Mutating a minibinder against a bacterial DUF3291 protein

The surface that the binder covers is a largely helical patch of the target, bordered by a few strand residues. The target is a bacterial DUF3291 domain-containing protein, and the binder is a helical minibinder of 66 residues. All structures and outcomes here are computed predictions, and none has been measured.

Target sequence: MFASVTRLRVRSLRYVPGFLWMTFLSQRQVVRAPEFVGGKLLIDARRTFWTLTAWGSERAMKAFRGSGPHAKVMPKLLEWCDEASYAHWISESDAIPSWPEAYEHLQSEGRLSRVAHPSRNHEAREFARPRLSPLIGQDLKPVRSSEGVSAR

Starting binder sequence: SEEEEEEKEAEKLVAEFRKLIGDKIENEEVAEGFREALEIAMKLMDPKEALELFKKNFRKYAKEAQ

Each trial makes a mutation in the running best and is compared with it. The starting design fills that role at first, although the model cannot place it reliably on the target.

Problem: Trial 1 is Y61N, in the binder's third helix, where Tyr61 has no dependable contacts yet. What comes of trading its ring for a small amide?

Solution: The mutation is predicted to be tolerated, with no real gain, and is not kept. The placement stays uncertain, so this says little about what the position needs.

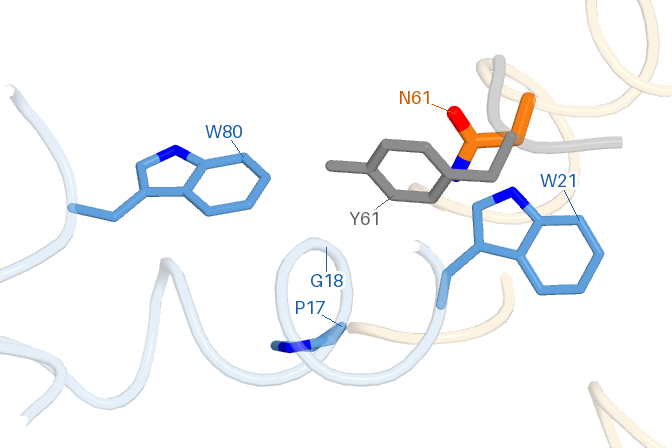
Y61N near target Pro17, Gly18, Trp21 and Trp80, with the old side chain gray, the new one orange and target residues blue, as in all close-ups. These views use one predicted model apiece and draw its polar contacts as dashes; the discussion ignores those that don't recur across predictions.

Problem: Trial 2, A37M, lengthens a side chain in the binder's second helix. Ala37 likewise has no established partner. How does methionine fare?

Solution: The variant is more likely to bind, by the model, and becomes the running best. The binder now has a definite position, with Met37 against the target's Leu20, Trp21 and Phe24. A flexible, nonpolar chain probably reaches a hydrophobic surface that alanine is too short to cover.

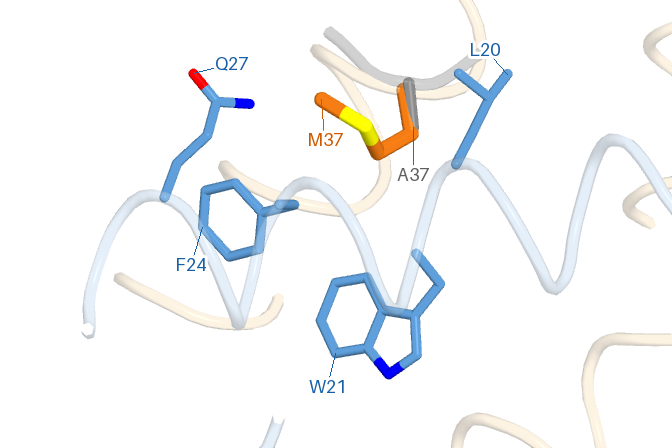
A37M beside target Leu20, Trp21, Phe24 and Gln27.

Problem: Binder Met45, in the loop after the second helix, rests on the target's Leu13 and Val16. What does M45Y do in trial 3?

Solution: It is predicted to be damaging, and Met45 stays. The model no longer settles on a placement. A rigid ring with a polar tip may fit these aliphatic residues less well than a chain that can bend.

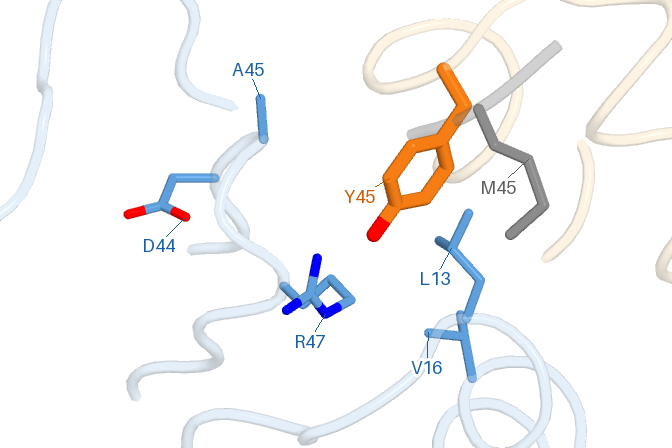
M45Y with target Leu13, Val16, Asp44, Ala45 and Arg47.

Problem: Trial 4, M37G, removes the binder side chain lying on target Leu20, Trp21 and Phe24. What follows?

Solution: By the model, this variant is far less likely to bind, and it is discarded. As with alanine here, no reliable complex emerges, which suggests that the position needs nonpolar bulk. Glycine may also loosen the helix.

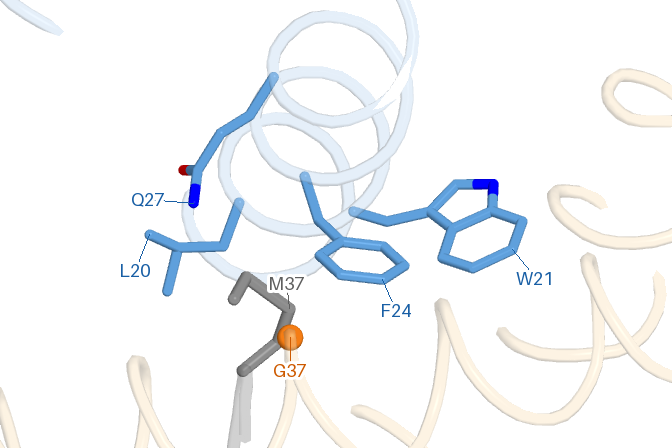
M37G facing target Leu20, Trp21, Phe24 and Gln27.

Problem: In the binder's third helix, Phe54 lies against the target's Pro17. How does F54P compare in trial 5?

Solution: The mutation is predicted to be severely damaging and is dropped. The binder's position becomes uncertain again. Proline lacks the backbone NH needed for helical hydrogen bonding, so it probably distorts the helix as well as giving up the ring's surface.

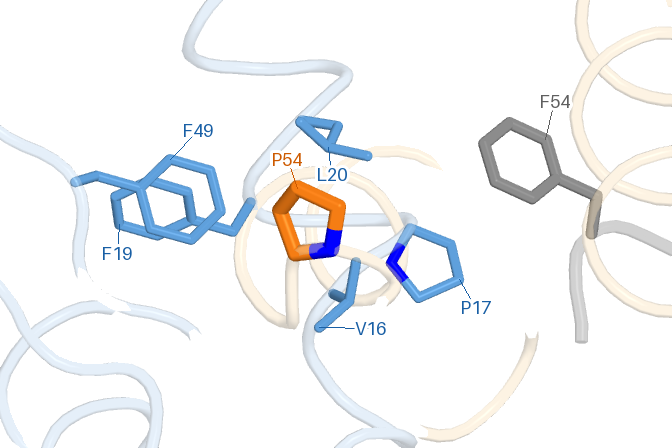
F54P, with the variant laid onto the earlier design's pose, near target Val16, Pro17, Phe19, Leu20 and Phe49.

Problem: Binder Glu49, also in the third helix, only grazes the target's Leu13. What happens with a nonpolar residue there, E49V, in trial 6?

Solution: The predicted chance of binding is essentially unchanged, so the running best stands. Val49 makes no consistent contact with the target. The position seems too peripheral for a short hydrophobic group to matter.

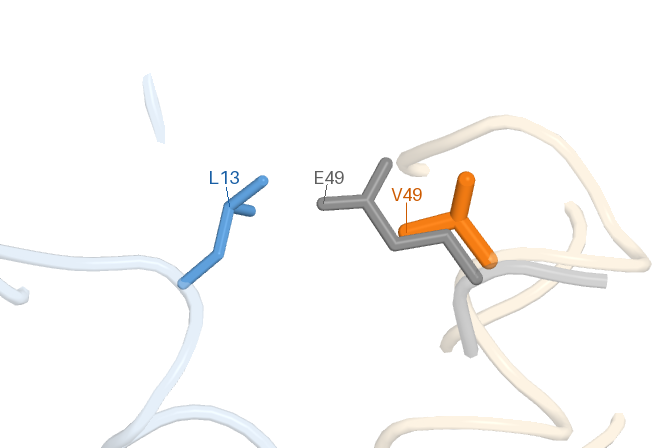
E49V near target Leu13.

Problem: Trial 7 is F54I. What if the binder's ring on target Pro17 gives way to a branched aliphatic chain?

Solution: The model predicts that the swap is tolerated, but no better, and Phe54 remains. Ile54 still meets Pro17. Binder Asn57 now rests on that proline too, while Met37 loses the target's Phe24. An aromatic ring is apparently not required at position 54.

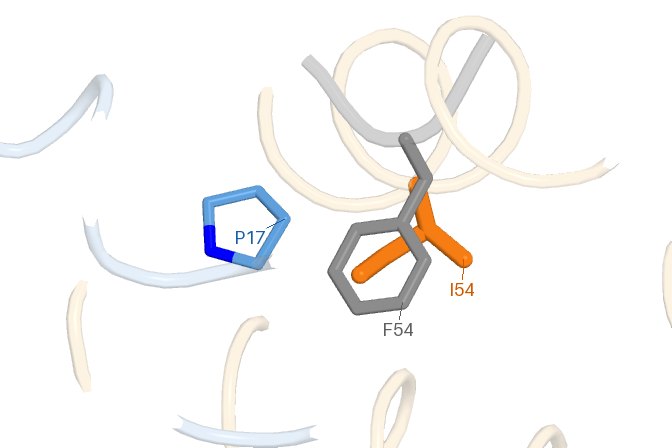
F54I next to target Pro17.

Problem: Near the end of the binder's third helix, Glu64 brushes the target's Trp21. What is the effect of removing its charge with E64Q in trial 8?

Solution: Binding is about as likely as before, by the model, and the mutation is left behind. Gln64 does form a hydrogen bond to Trp21. At the edge of an interface, such a bond may be worth little more than the bonds to water it replaces.

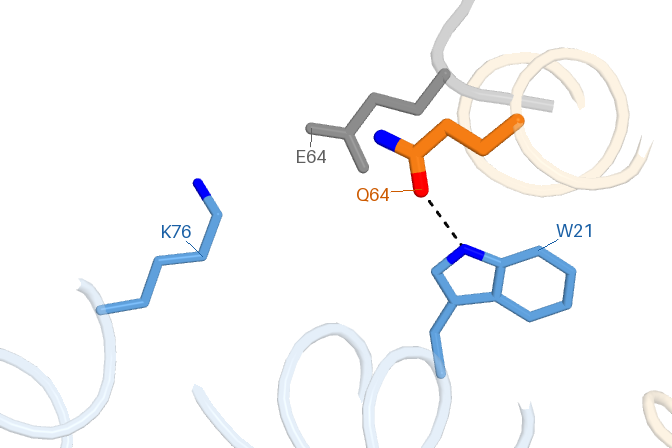
E64Q with target Trp21 and Lys76.

Problem: Trial 9 tests M37I, at the binder position touching target Leu20, Trp21 and Phe24. How does isoleucine compare with methionine?

Solution: It is predicted to be tolerated, without improving on the running best, which keeps Met37. Ile37 holds Leu20 and Trp21 but falls short of Phe24. Together with the alanine and glycine results, this suggests that covering Leu20 and Trp21 is what chiefly counts.

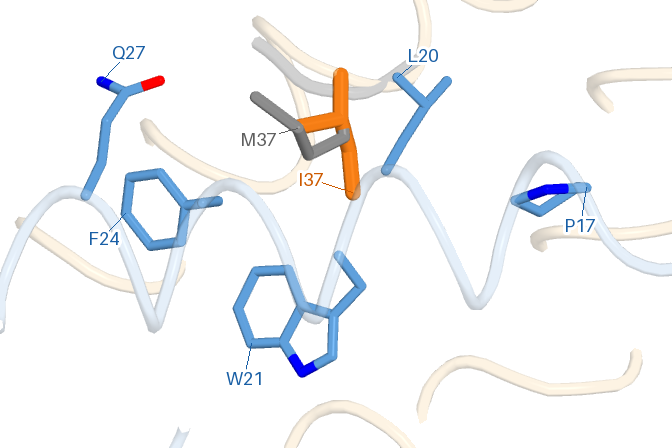
M37I among target Pro17, Leu20, Trp21, Phe24 and Gln27.

Problem: Binder Asn57, in the third helix, makes only glancing contact with the target's Pro17. What does the longer, charged side chain of N57E do in trial 10?

Solution: The mutation is predicted to be strongly advantageous and joins A37M in the running best. Glu57 lies against the target's Gly18, and contacts shift elsewhere. Binder Met45 moves from target Val16 to Pro17, and binder Leu53 gains target Arg14. Binder Lys43 and Tyr61 leave target Ile136 and Gly18, respectively.

The longer chain may suit the open space over a glycine, and glutamate favors helices more than asparagine does. No salt bridge from Glu57 appears, so the contacts only partly explain so large a gain.

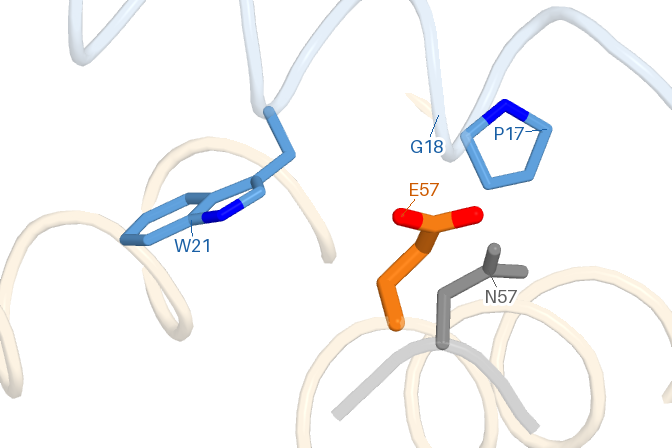
N57E, with the old binder laid onto the new pose, near target Pro17, Gly18 and Trp21.

Problem: With Glu57 in place, binder Phe54 still sits on target Pro17. How does F54M fare in trial 11?

Solution: This design is far more likely to bind, by the model, and takes over as the running best. Met54 keeps the Pro17 contact, and binder Leu44 now reaches the target's Phe49. An unbranched, flexible chain may let the binder settle in a way that stiffer phenylalanine does not. Isoleucine brought no such gain, but it was tried alongside Asn57, so that comparison is imperfect.

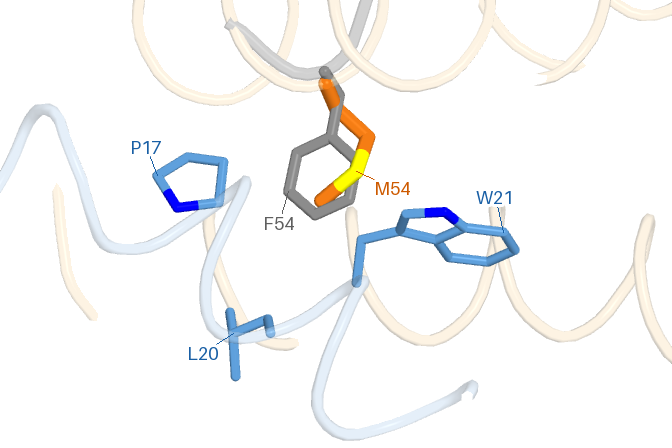
F54M beside target Pro17, Leu20 and Trp21.

Problem: Ala41, in the binder's second helix, lightly touches the target's Pro17 and Leu20. What does a hydroxyl change in trial 12, A41S?

Solution: Little changes in the prediction, and the tolerated mutation is not adopted. Ser41 sits against Pro17. Serine is probably small enough to fit, with any closer contact offset by having a polar group on a nonpolar surface.

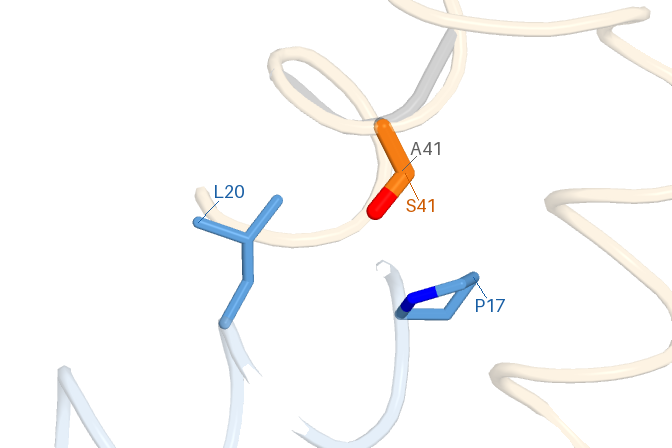
A41S next to target Pro17 and Leu20.

Problem: In the same helix, binder Ile40 spans the target's helical Leu20 and its strand residue Ile136. What results from I40T in trial 13?

Solution: The predicted damage is large, and Ile40 is retained. Thr40 touches Leu20 but not Ile136, and binder Leu44 comes away from target Phe49. The shorter, more polar residue seems unable to hold this side of the binder against the strands.

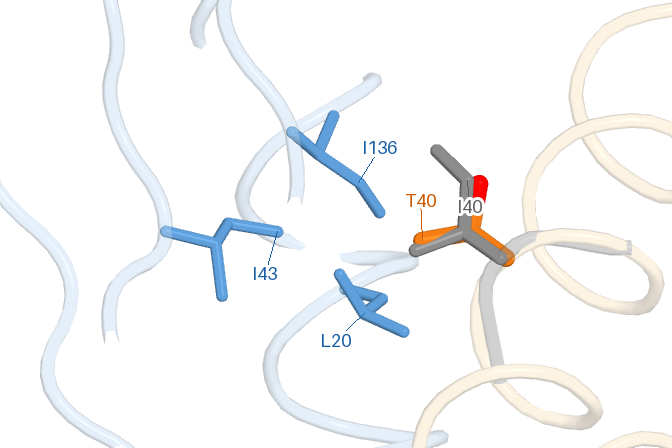
I40T with target Leu20, Ile43 and Ile136.

Problem: Binder Phe34, also in the second helix, leans on the target's Trp21. Trial 14 adds a hydroxyl to its ring with F34Y. How does that compare?

Solution: The variant is much less likely to bind, by the model, and is set aside. Tyr34 keeps the contact with Trp21 and even adds a hydrogen bond to it, so the contacts do not account for the loss. Perhaps burying the hydroxyl costs more than the bond repays.

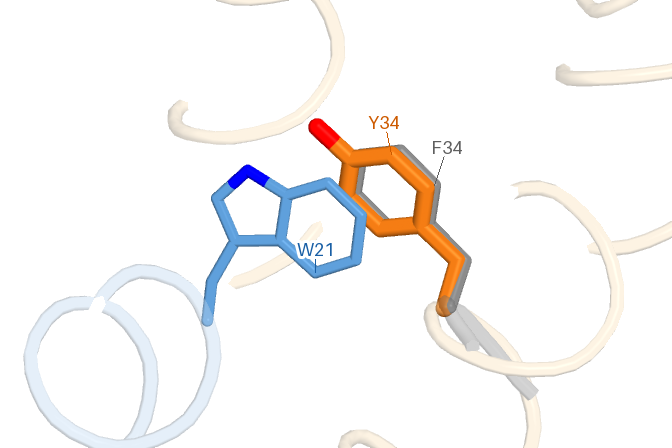
F34Y against target Trp21.

Problem: In the running best, binder Glu57 lies on the target's Gly18 and Trp21. What does E57Q, similar in size but uncharged, do in trial 15?

Solution: The mutation is predicted to be damaging, so Glu57 stays. Gln57 keeps Trp21 but shifts from Gly18 to Pro17. Binder Met45 slips back from target Pro17 to Val16, and binder Lys43 regains target Ile136. Binder Met37 and Leu44 lose target Phe24 and Phe49, respectively.

This partly restores the arrangement seen with Asn57. Since both amides fare worse than glutamate, the carboxylate itself seems to matter, beyond the length of the chain.

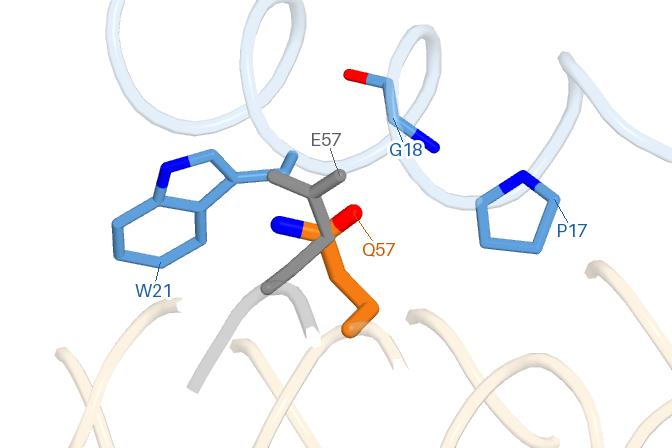
E57Q near target Pro17, Gly18 and Trp21.

Problem: Early in the binder's second helix, Glu29 rests on the target's Arg28 and forms salt bridges with Arg28 and Arg32. What happens with E29Q in trial 16?

Solution: It is predicted to be tolerated, and the running best is unchanged. Gln29 loses the salt bridges and only skims the target's Phe24, Arg28 and Arg32. These charge pairs are probably exposed to water, where they contribute little overall.

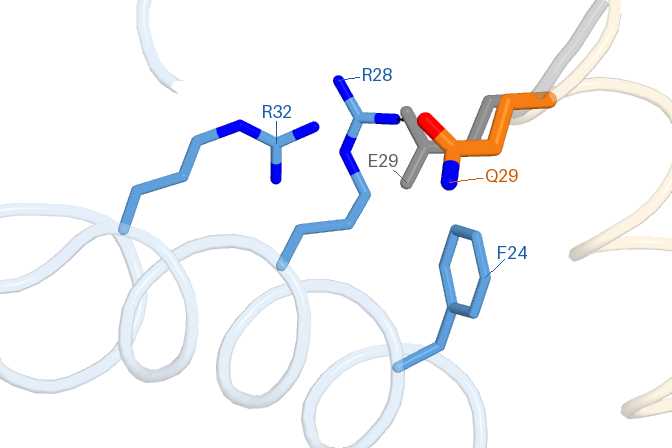
E29Q with target Phe24, Arg28 and Arg32.

The best design overall carries A37M/F54M/N57E. By the model, it is far more likely to bind than the starting design, and its interface is predicted with confidence.

Final binder sequence: SEEEEEEKEAEKLVAEFRKLIGDKIENEEVAEGFREMLEIAMKLMDPKEALELMKKEFRKYAKEAQ

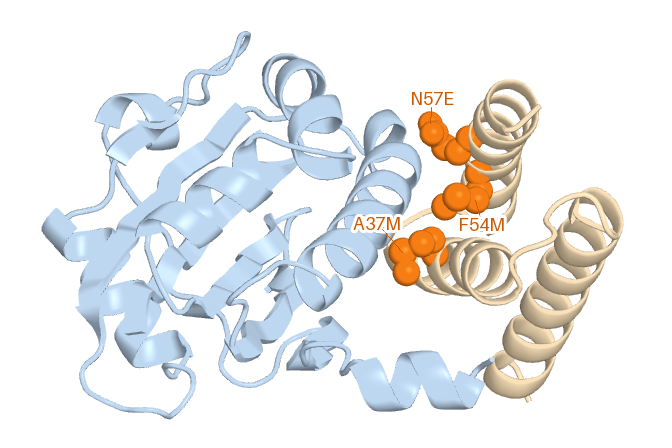
The whole final complex, with the target pale blue, the binder pale orange and the side chains that differ from the start as orange spheres.

The predictions favor nonpolar coverage of the target's Pro17, Leu20 and Trp21. On the binder's second helix, that means methionine or isoleucine at 37, phenylalanine at 34 against Trp21, and isoleucine at 40 to link Leu20 with Ile136. In the loop, flexible Met45 covers target Leu13 and Pro17. On the third helix, they favor methionine at 54 over Pro17 and glutamate at 57 over Gly18 and Trp21.

Binder Val30 and Tyr61 also contact target Trp21, Leu44 meets Ile43 and Phe49, and Leu53 meets Arg14 and Pro17, though no trial tests these contacts in a well-defined complex. Binder positions 29, 41, 49 and 64 accept the substitutions tried.

The predictions argue against glycine or alanine at 37, proline at 54, threonine at 40, tyrosine at 34 or 45, and an amide at 57. They favor a close fit on the hydrophobic patch over added hydrogen bonds to Trp21 or salt bridges to the arginines at its edge.